The target is a DUF4327 domain-containing protein from Phormidium, possibly just one domain of it.

Target sequence: MNHQVIHPMVKVQRQVRSLVDSEIVKPGDRIWKIAFLFGDDWTRIKQELLEFEFSMQDPLSELLAVEVWEEEDE

Starting nanobody (VHH): QVQLVESGGGLVQAGGSLRLSCAASGRTSSIAAMGWFRQAQGKEREFVATILFDDGDTYYTNSVKGRFTISRDDATNTVYLQMNSLKPEDTAIYYCAAGGFDEDDSDNEAGFERYWGQGTQVTVSS

Predicted starting complex, target first:
Amino acid sequence: MNHQVIHPMVKVQRQVRSLVDSEIVKPGDRIWKIAFLFGDDWTRIKQELLEFEFSMQDPLSELLAVEVWEEEDE
Amino acid sequence: QVQLVESGGGLVQAGGSLRLSCAASGRTSSIAAMGWFRQAQGKEREFVATILFDDGDTYYTNSVKGRFTISRDDATNTVYLQMNSLKPEDTAIYYCAAGGFDEDDSDNEAGFERYWGQGTQVTVSS
Repeated sequence: MNHQVIHPMVKVQRQVRSLVDSEIVKPGDRIWKIAFLFGDDWTRIKQELLEFEFSMQDPLSELLAVEVWEEEDE
Repeated sequence: QVQLVESGGGLVQAGGSLRLSCAASGRTSSIAAMGWFRQAQGKEREFVATILFDDGDTYYTNSVKGRFTISRDDATNTVYLQMNSLKPEDTAIYYCAAGGFDEDDSDNEAGFERYWGQGTQVTVSS
């Protein structure tokens, strides 16, 4: 429960999902288009995207589809 | 590699208007977007308005829709932010930003970079 470690990519996915749900961006938009929708957080978000080997030209839907395991095996 | 020069900030009464300008120079062929962000005292820098260079699409944060208009002069790589019906809540340092890909990197593996101006103060008094 509150002892789960939240993976940084899950945080990015939640932020992007919020933008999509608000109709600010579309799932088919390229990832780089969100760069101008984040303030100082973009530096960290970009690092996570590059670590998952995303291209800035990939659609947001691919970012949202990543399965990241947050659950503890305990 | 990209320099941004902002102008147009100042003090204005609520309900008034201002027009911000931002001129990009340097390696401007790599620019894919330009936009405006703002930072009020004690808050994080937030997105205000963006214009994409590929198709001219514009994006606005909800609090400025219908009041602010971003536009671009393609010939000069200059963007403008027309700010109408200003409210005290619009008081902030406004930053011009440009973003792009390094065109010397033919595969764009370096990712998307953002460049910032030094900011211009906009103060809206009641």

The target's site is mostly helical, with exposed nonpolar side chains (Trp32, Ala35, Phe36, Trp42, Leu50) alongside Lys33, Thr43 and Lys46. Loops add Ile24, Val25, Gly39, Asp40, Met56 and Gln57.

All structures and binding outcomes here are computed, and none has been tested experimentally. Numbering runs sequentially along each chain, following no antibody scheme. Every mutation is in the binder, and each mutant is built on and compared with the running best, initially the starting nanobody.

## Mutant 1: R114M

Arg114 in CDR3 lies against target Ala35, Phe36 and Trp42 and hydrogen-bonds to the nearby backbone. Does R114M undermine what the running best already does well?

Prediction: No, it builds on it and becomes the running best. Methionine keeps the packing without those hydrogen bonds, and binder Phe112 shifts its backbone hydrogen bond from target Lys46 to Trp42. An uncharged chain probably suits this nonpolar patch.

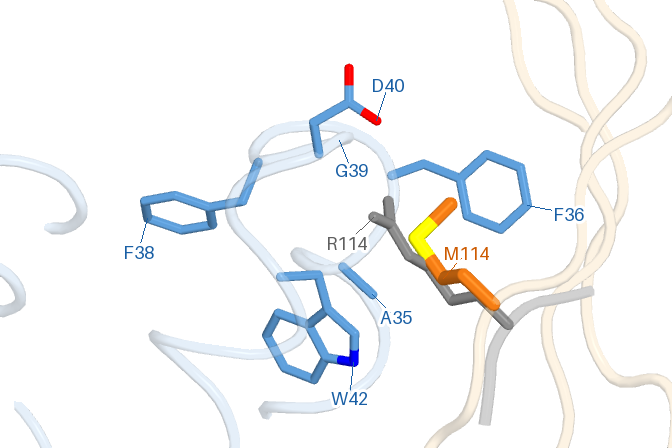
R114M beside target Ala35, Phe36 and Trp42, with the old side chain gray, the new one orange and target residues blue. The close-ups each come from a single predicted structure, whose polar contacts are dashed; some don't hold up in repeat predictions, and the text doesn't count them.

## Mutant 2: L52F/F101P/M114L

Leu52 in CDR2 touches target Lys33. In CDR3, Phe101 touches target Trp32, and Met114 covers Ala35, Phe36 and Trp42. Is L52F/F101P/M114L a gain, a loss or a wash?

Prediction: A loss. Phe52 and Pro101 both meet target Trp32, but Leu114 leaves Ala35 and Trp42. Branched leucine may fit less well than methionine, though no mutation is isolated here.

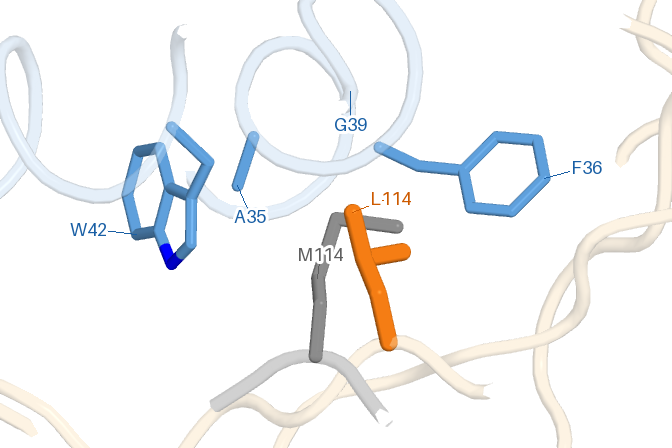
M114L with target Ala35, Phe36, Gly39 and Trp42.

## Mutant 3: F112W

Phe112 in CDR3 nestles among target Trp32, Ala35, Phe36, Trp42 and Met56. Does F112W help, hurt or make no difference?

Prediction: It hurts badly. Tryptophan loses target Met56 and the backbone hydrogen bond to Trp42, and binder Met114 also leaves Trp42. The larger ring probably cannot settle among its present neighbors.

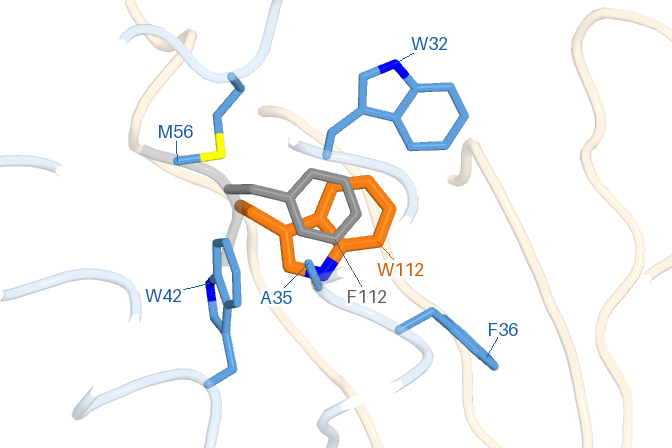
F112W among target Trp32, Phe36, Trp42 and Met56.

## Mutant 4: F112Y

The same Phe112 sits in the target's aromatic cluster. Does F112Y leave predicted binding unchanged?

Prediction: Yes, roughly, so Phe112 stays. Tyrosine loses target Phe36, but keeps the other packing and the backbone hydrogen bond to Trp42, adding another to Lys46. Its similar ring apparently fits.

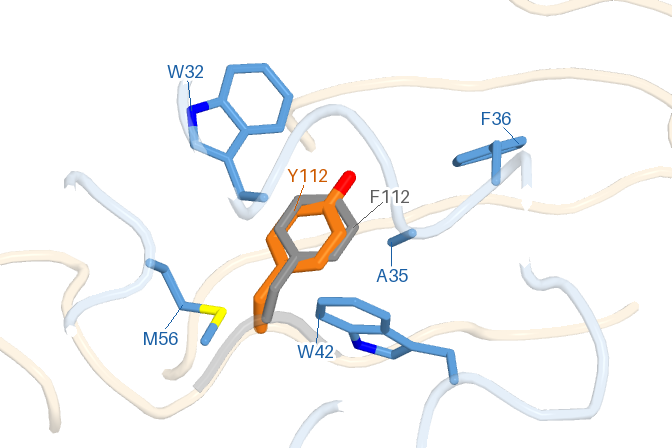
F112Y among target Trp32, Phe36, Trp42 and Met56.

## Mutant 5: A33Q/T50S/E113R

Ala33 (CDR1) and Thr50 (CDR2) rest on target Phe36, while Glu113 (CDR3) forms a salt bridge with target Lys46. Does A33Q/T50S/E113R reduce predicted affinity?

Prediction: Yes, affinity seems to decrease. Gln33 and Ser50 still touch target Phe36, but Arg113 has no stable partner. Charge reversal is a plausible cause, although the other mutations may contribute.

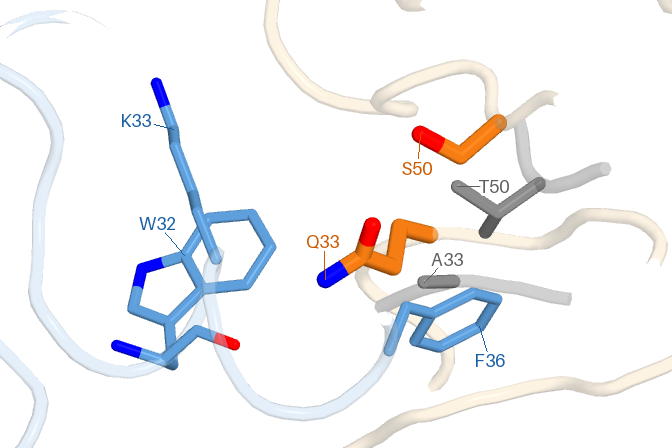
A33Q and T50S near target Trp32, Lys33 and Phe36.

## Mutant 6: G35H/T50E/A97G

Gly35 in CDR1 grazes target Phe36, which Thr50 and CDR3's Ala97 lie against. True or false: G35H/T50E/A97G would boost predicted affinity.

Prediction: False; affinity falls sharply. His35 and Glu50 meet the ring, while Gly97 loses contact. Polar groups may be costly against this nonpolar surface, but the mutations' effects cannot be separated.

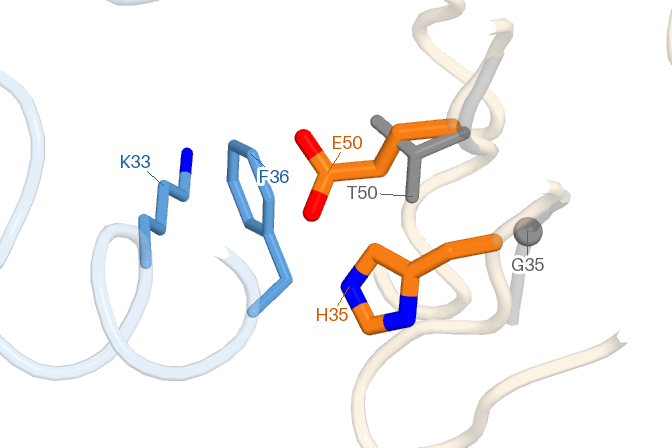
T50E and G35H near target Lys33 and Phe36, with the old binder overlaid on the new pose.

## Mutant 7: F101P

Phe101 leans on target Trp32. Does F101P alone undermine the running best?

Prediction: Yes, severely. Proline only brushes target Gln57, and binder Asp54 and Asp55 lose their salt bridges to target Lys33. Removing the aromatic ring and constraining the backbone may both matter, here and in mutant 2.

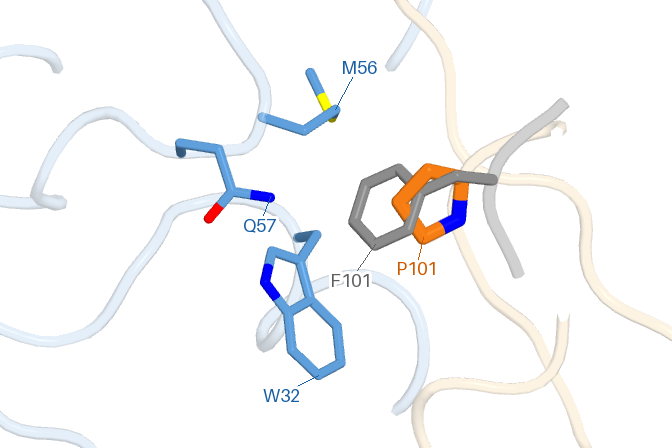
F101P near target Trp32, Met56 and Gln57.

## Mutant 8: T50I

Thr50 borders target Phe36. A quick check on T50I: gain, loss or wash?

Prediction: Loss. Isoleucine still touches target Phe36, but binder Phe47 no longer does. Extra bulk may displace that neighbor, so a more hydrophobic residue is not automatically better.

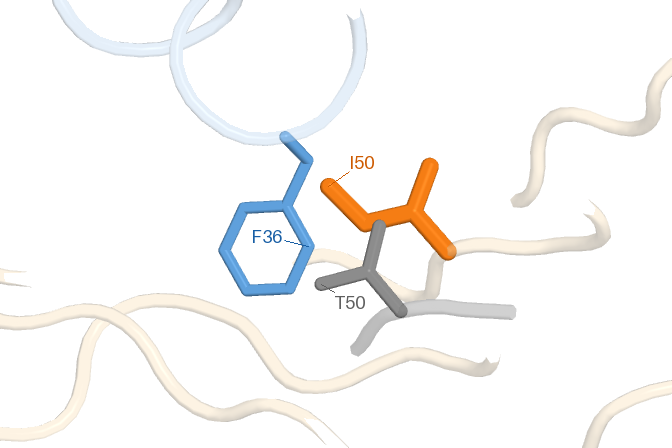
T50I against target Phe36.

## Mutant 9: G111Y

Gly111 in CDR3 has only glancing contact with target Lys46 and Met56. Is G111Y helpful, harmful or neutral?

Prediction: Harmful. Tyrosine adds packing on target Lys46 and Leu50, so the contacts do not explain the decline. The loop may need glycine's flexibility.

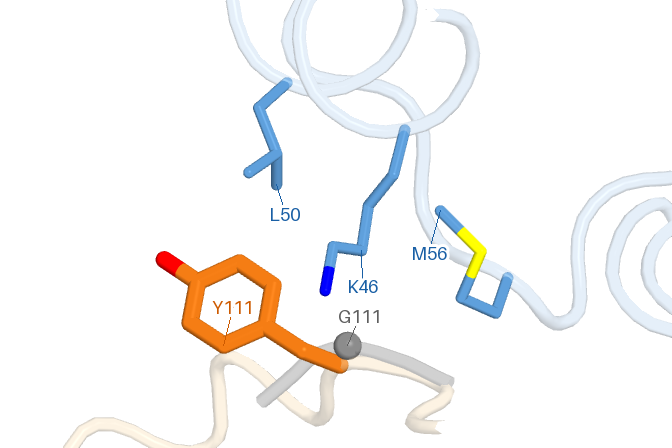
G111Y near target Lys46, Leu50 and Met56.

## Mutant 10: G35I

Gly35 scarcely reaches target Phe36. Does G35I leave predicted binding unchanged?

Prediction: No, binding drops steeply. Isoleucine reaches the ring, but binder Ala97 loses it. A side chain branched so close to the backbone may crowd the existing arrangement.

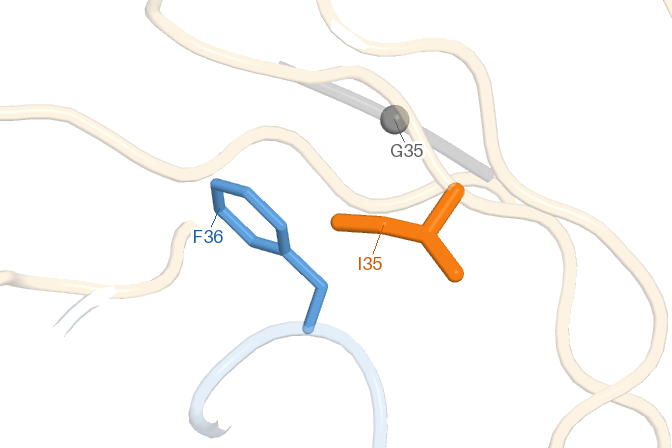
G35I beside target Phe36.

## Mutant 11: E113K

Glu113 pairs with target Lys46. Does E113K lower predicted affinity?

Prediction: Yes, it appears to. Lys113 finds no lasting contact, and the salt bridges to target Lys33 also disappear. As with arginine in mutant 5, a positive charge probably suits Lys46 poorly.

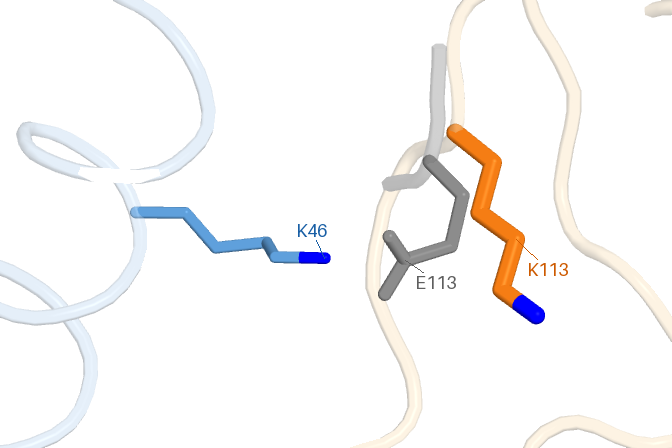
E113K near target Lys46.

## Mutant 12: M34W

Met34 in CDR1 hardly touches target Phe36. True or false: M34W would raise predicted affinity.

Prediction: False; affinity goes down. Tryptophan gets no more contact, and binder Asp54 slips off target Trp32. This position usually faces a nanobody's core, where extra bulk could disturb the loops.

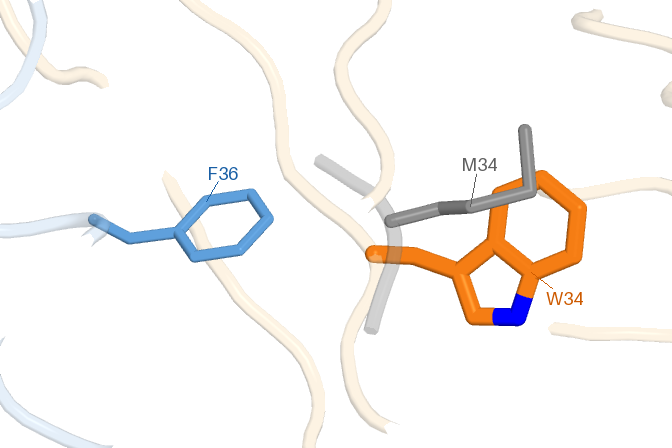
M34W near target Phe36.

## Mutant 13: L52W

Leu52 rests against target Lys33. Does L52W undermine the running best?

Prediction: No, it improves on it and is carried forward. Tryptophan spans target Trp32 and Lys33 and hydrogen-bonds to the Lys33 backbone. A broad ring with a hydrogen-bond donor, which Phe52 in mutant 2 lacked, likely suits this spot.

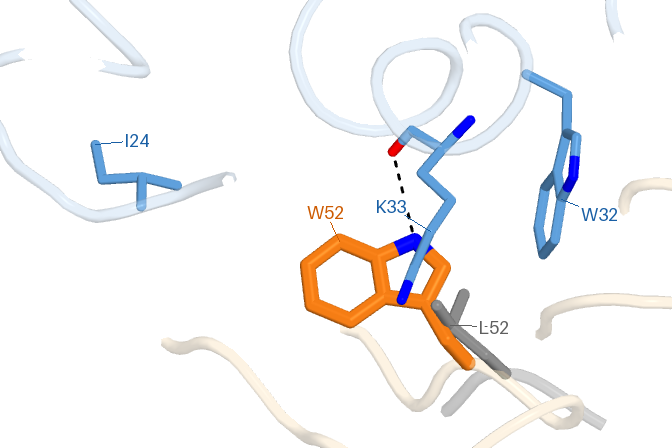
L52W with target Ile24, Trp32 and Lys33.

## Mutant 14: M34R/D54Y/A98G

Met34 and CDR3's Ala98 skim target Phe36. Asp54 in CDR2 touches target Trp32 and pairs with Lys33. Is M34R/D54Y/A98G a gain, a loss or a wash?

Prediction: A loss. Arg34 and Gly98 remain marginal. Tyr54 keeps target Trp32 but gives up the salt bridge, although binder Asp57 forms one to Lys33. Burying arginine might also cost stability, and the cause is unresolved.

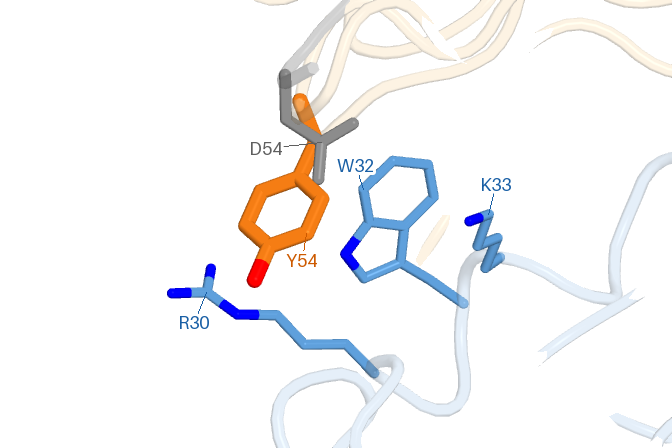
D54Y near target Arg30, Trp32 and Lys33.

## Mutant 15: A110N

Ala110 in CDR3 just brushes target Leu50. How does A110N rate: helps, hurts or neutral?

Prediction: Neutral, so Ala110 stays. Asparagine only grazes target Lys46, Leu50 and Met56, probably too lightly to matter.

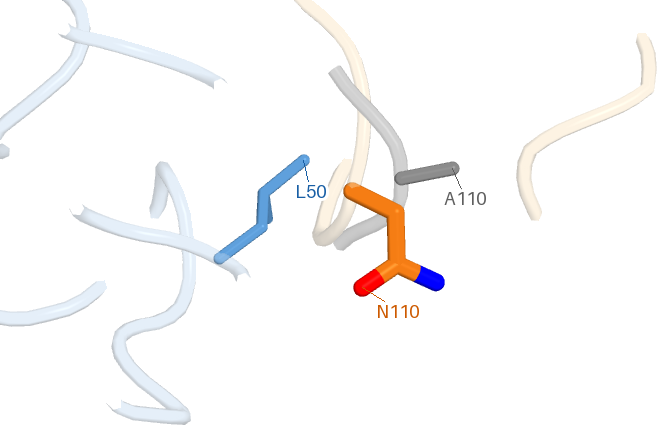
A110N near target Leu50.

## Mutant 16: D57R

Asp57 in CDR2 has no consistent target contact. Does D57R leave predicted binding unchanged?

Prediction: Yes, about the same, and it is not kept. Arginine forms a salt bridge with target Asp29 but also approaches Lys33, so attraction and repulsion may cancel.

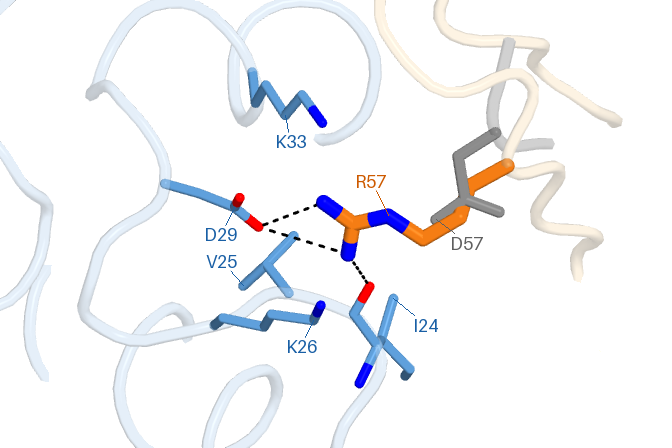
D57R near target Lys26, Asp29 and Lys33.

## Mutant 17: F112W

With Trp52 now in the binder, Phe112 contacts target Trp32, Ala35, Trp42 and Met56. Does F112W reduce predicted affinity in this setting?

Prediction: Yes, greatly. Tryptophan keeps that packing and adds target Phe36, but loses the backbone hydrogen bond to Trp42. Binder Glu113 loses its salt bridge, and Met114 leaves target Ala35 and Trp42. Again the ring seems to unsettle its neighbors.

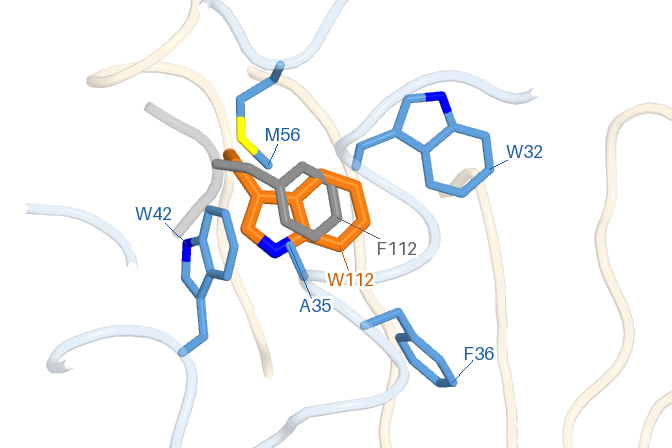
F112W among target Trp32, Ala35, Phe36, Trp42 and Met56.

## Mutant 18: G35L/G99L/F112W

Gly35 and CDR3's Gly99 lie just within reach of target Phe36, while Phe112 covers Trp32, Ala35, Trp42 and Met56. True or false: G35L/G99L/F112W would boost predicted affinity.

Prediction: True, affinity goes up, and this becomes the running best. Leu35 meets target Phe36, and Leu99 sits against Trp32, Ala35 and Trp42. Trp112 now lies on target Trp32, Met56 and Gln57, preserving the backbone hydrogen bond to Trp42 that F112W alone loses. Leu99 may take over part of Phe112's old place, letting the larger ring sit to one side. Neither leucine is tried alone, so the credit belongs to the combination.

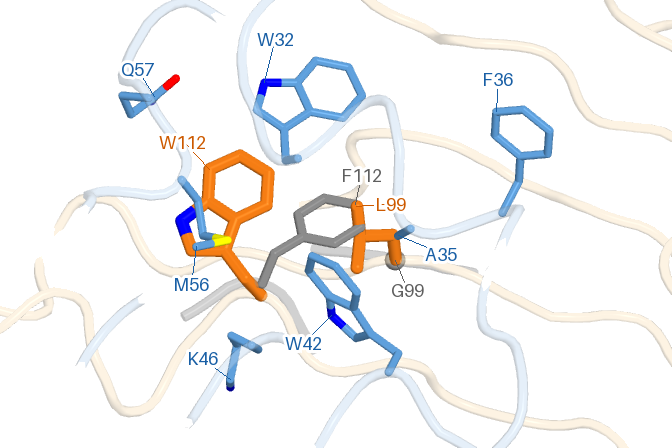
F112W and G99L with target Trp32, Ala35, Trp42, Met56 and Gln57.

## What this target wants

The overall best is mutant 18, which carries G35L/L52W/G99L/F112W/R114M. It is predicted to be far better than the start, with a confidently modelled interface.

Final sequence: QVQLVESGGGLVQAGGSLRLSCAASGRTSSIAAMLWFRQAQGKEREFVATIWFDDGDTYYTNSVKGRFTISRDDATNTVYLQMNSLKPEDTAIYYCAALGFDEDDSDNEAGWEMYWGQGTQVTVSS

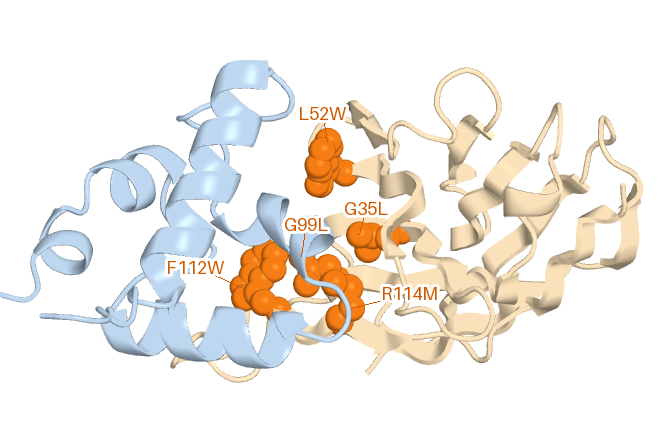
The final complex, with the target pale blue, the binder pale orange and side chains that differ from the start as orange spheres.

The predictions favor close nonpolar packing around target Trp32, Ala35, Phe36 and Trp42. In the binder, that means tryptophan at 52, methionine over arginine at 114, and an aromatic ring at 112 whose backbone can still hydrogen-bond to target Trp42. Phenylalanine or tyrosine serves there, while tryptophan is favored only together with Leu35 and Leu99. Binder Phe47 and Thr50 help enclose target Phe36.

Around this core, the predictions favor acidic binder residues facing the target's lysines: Glu113 for Lys46, and Asp54 and Asp55 for Lys33. Framework Arg45 pairs with target Asp40, and binder positions 57 and 110 tolerate the changes tried.

They disfavor a positive charge at binder position 113, proline at 101, isoleucine at 35 or 50, tryptophan at 34 and tyrosine at 111. Added bulk is favored where the neighboring side chains can fit around it.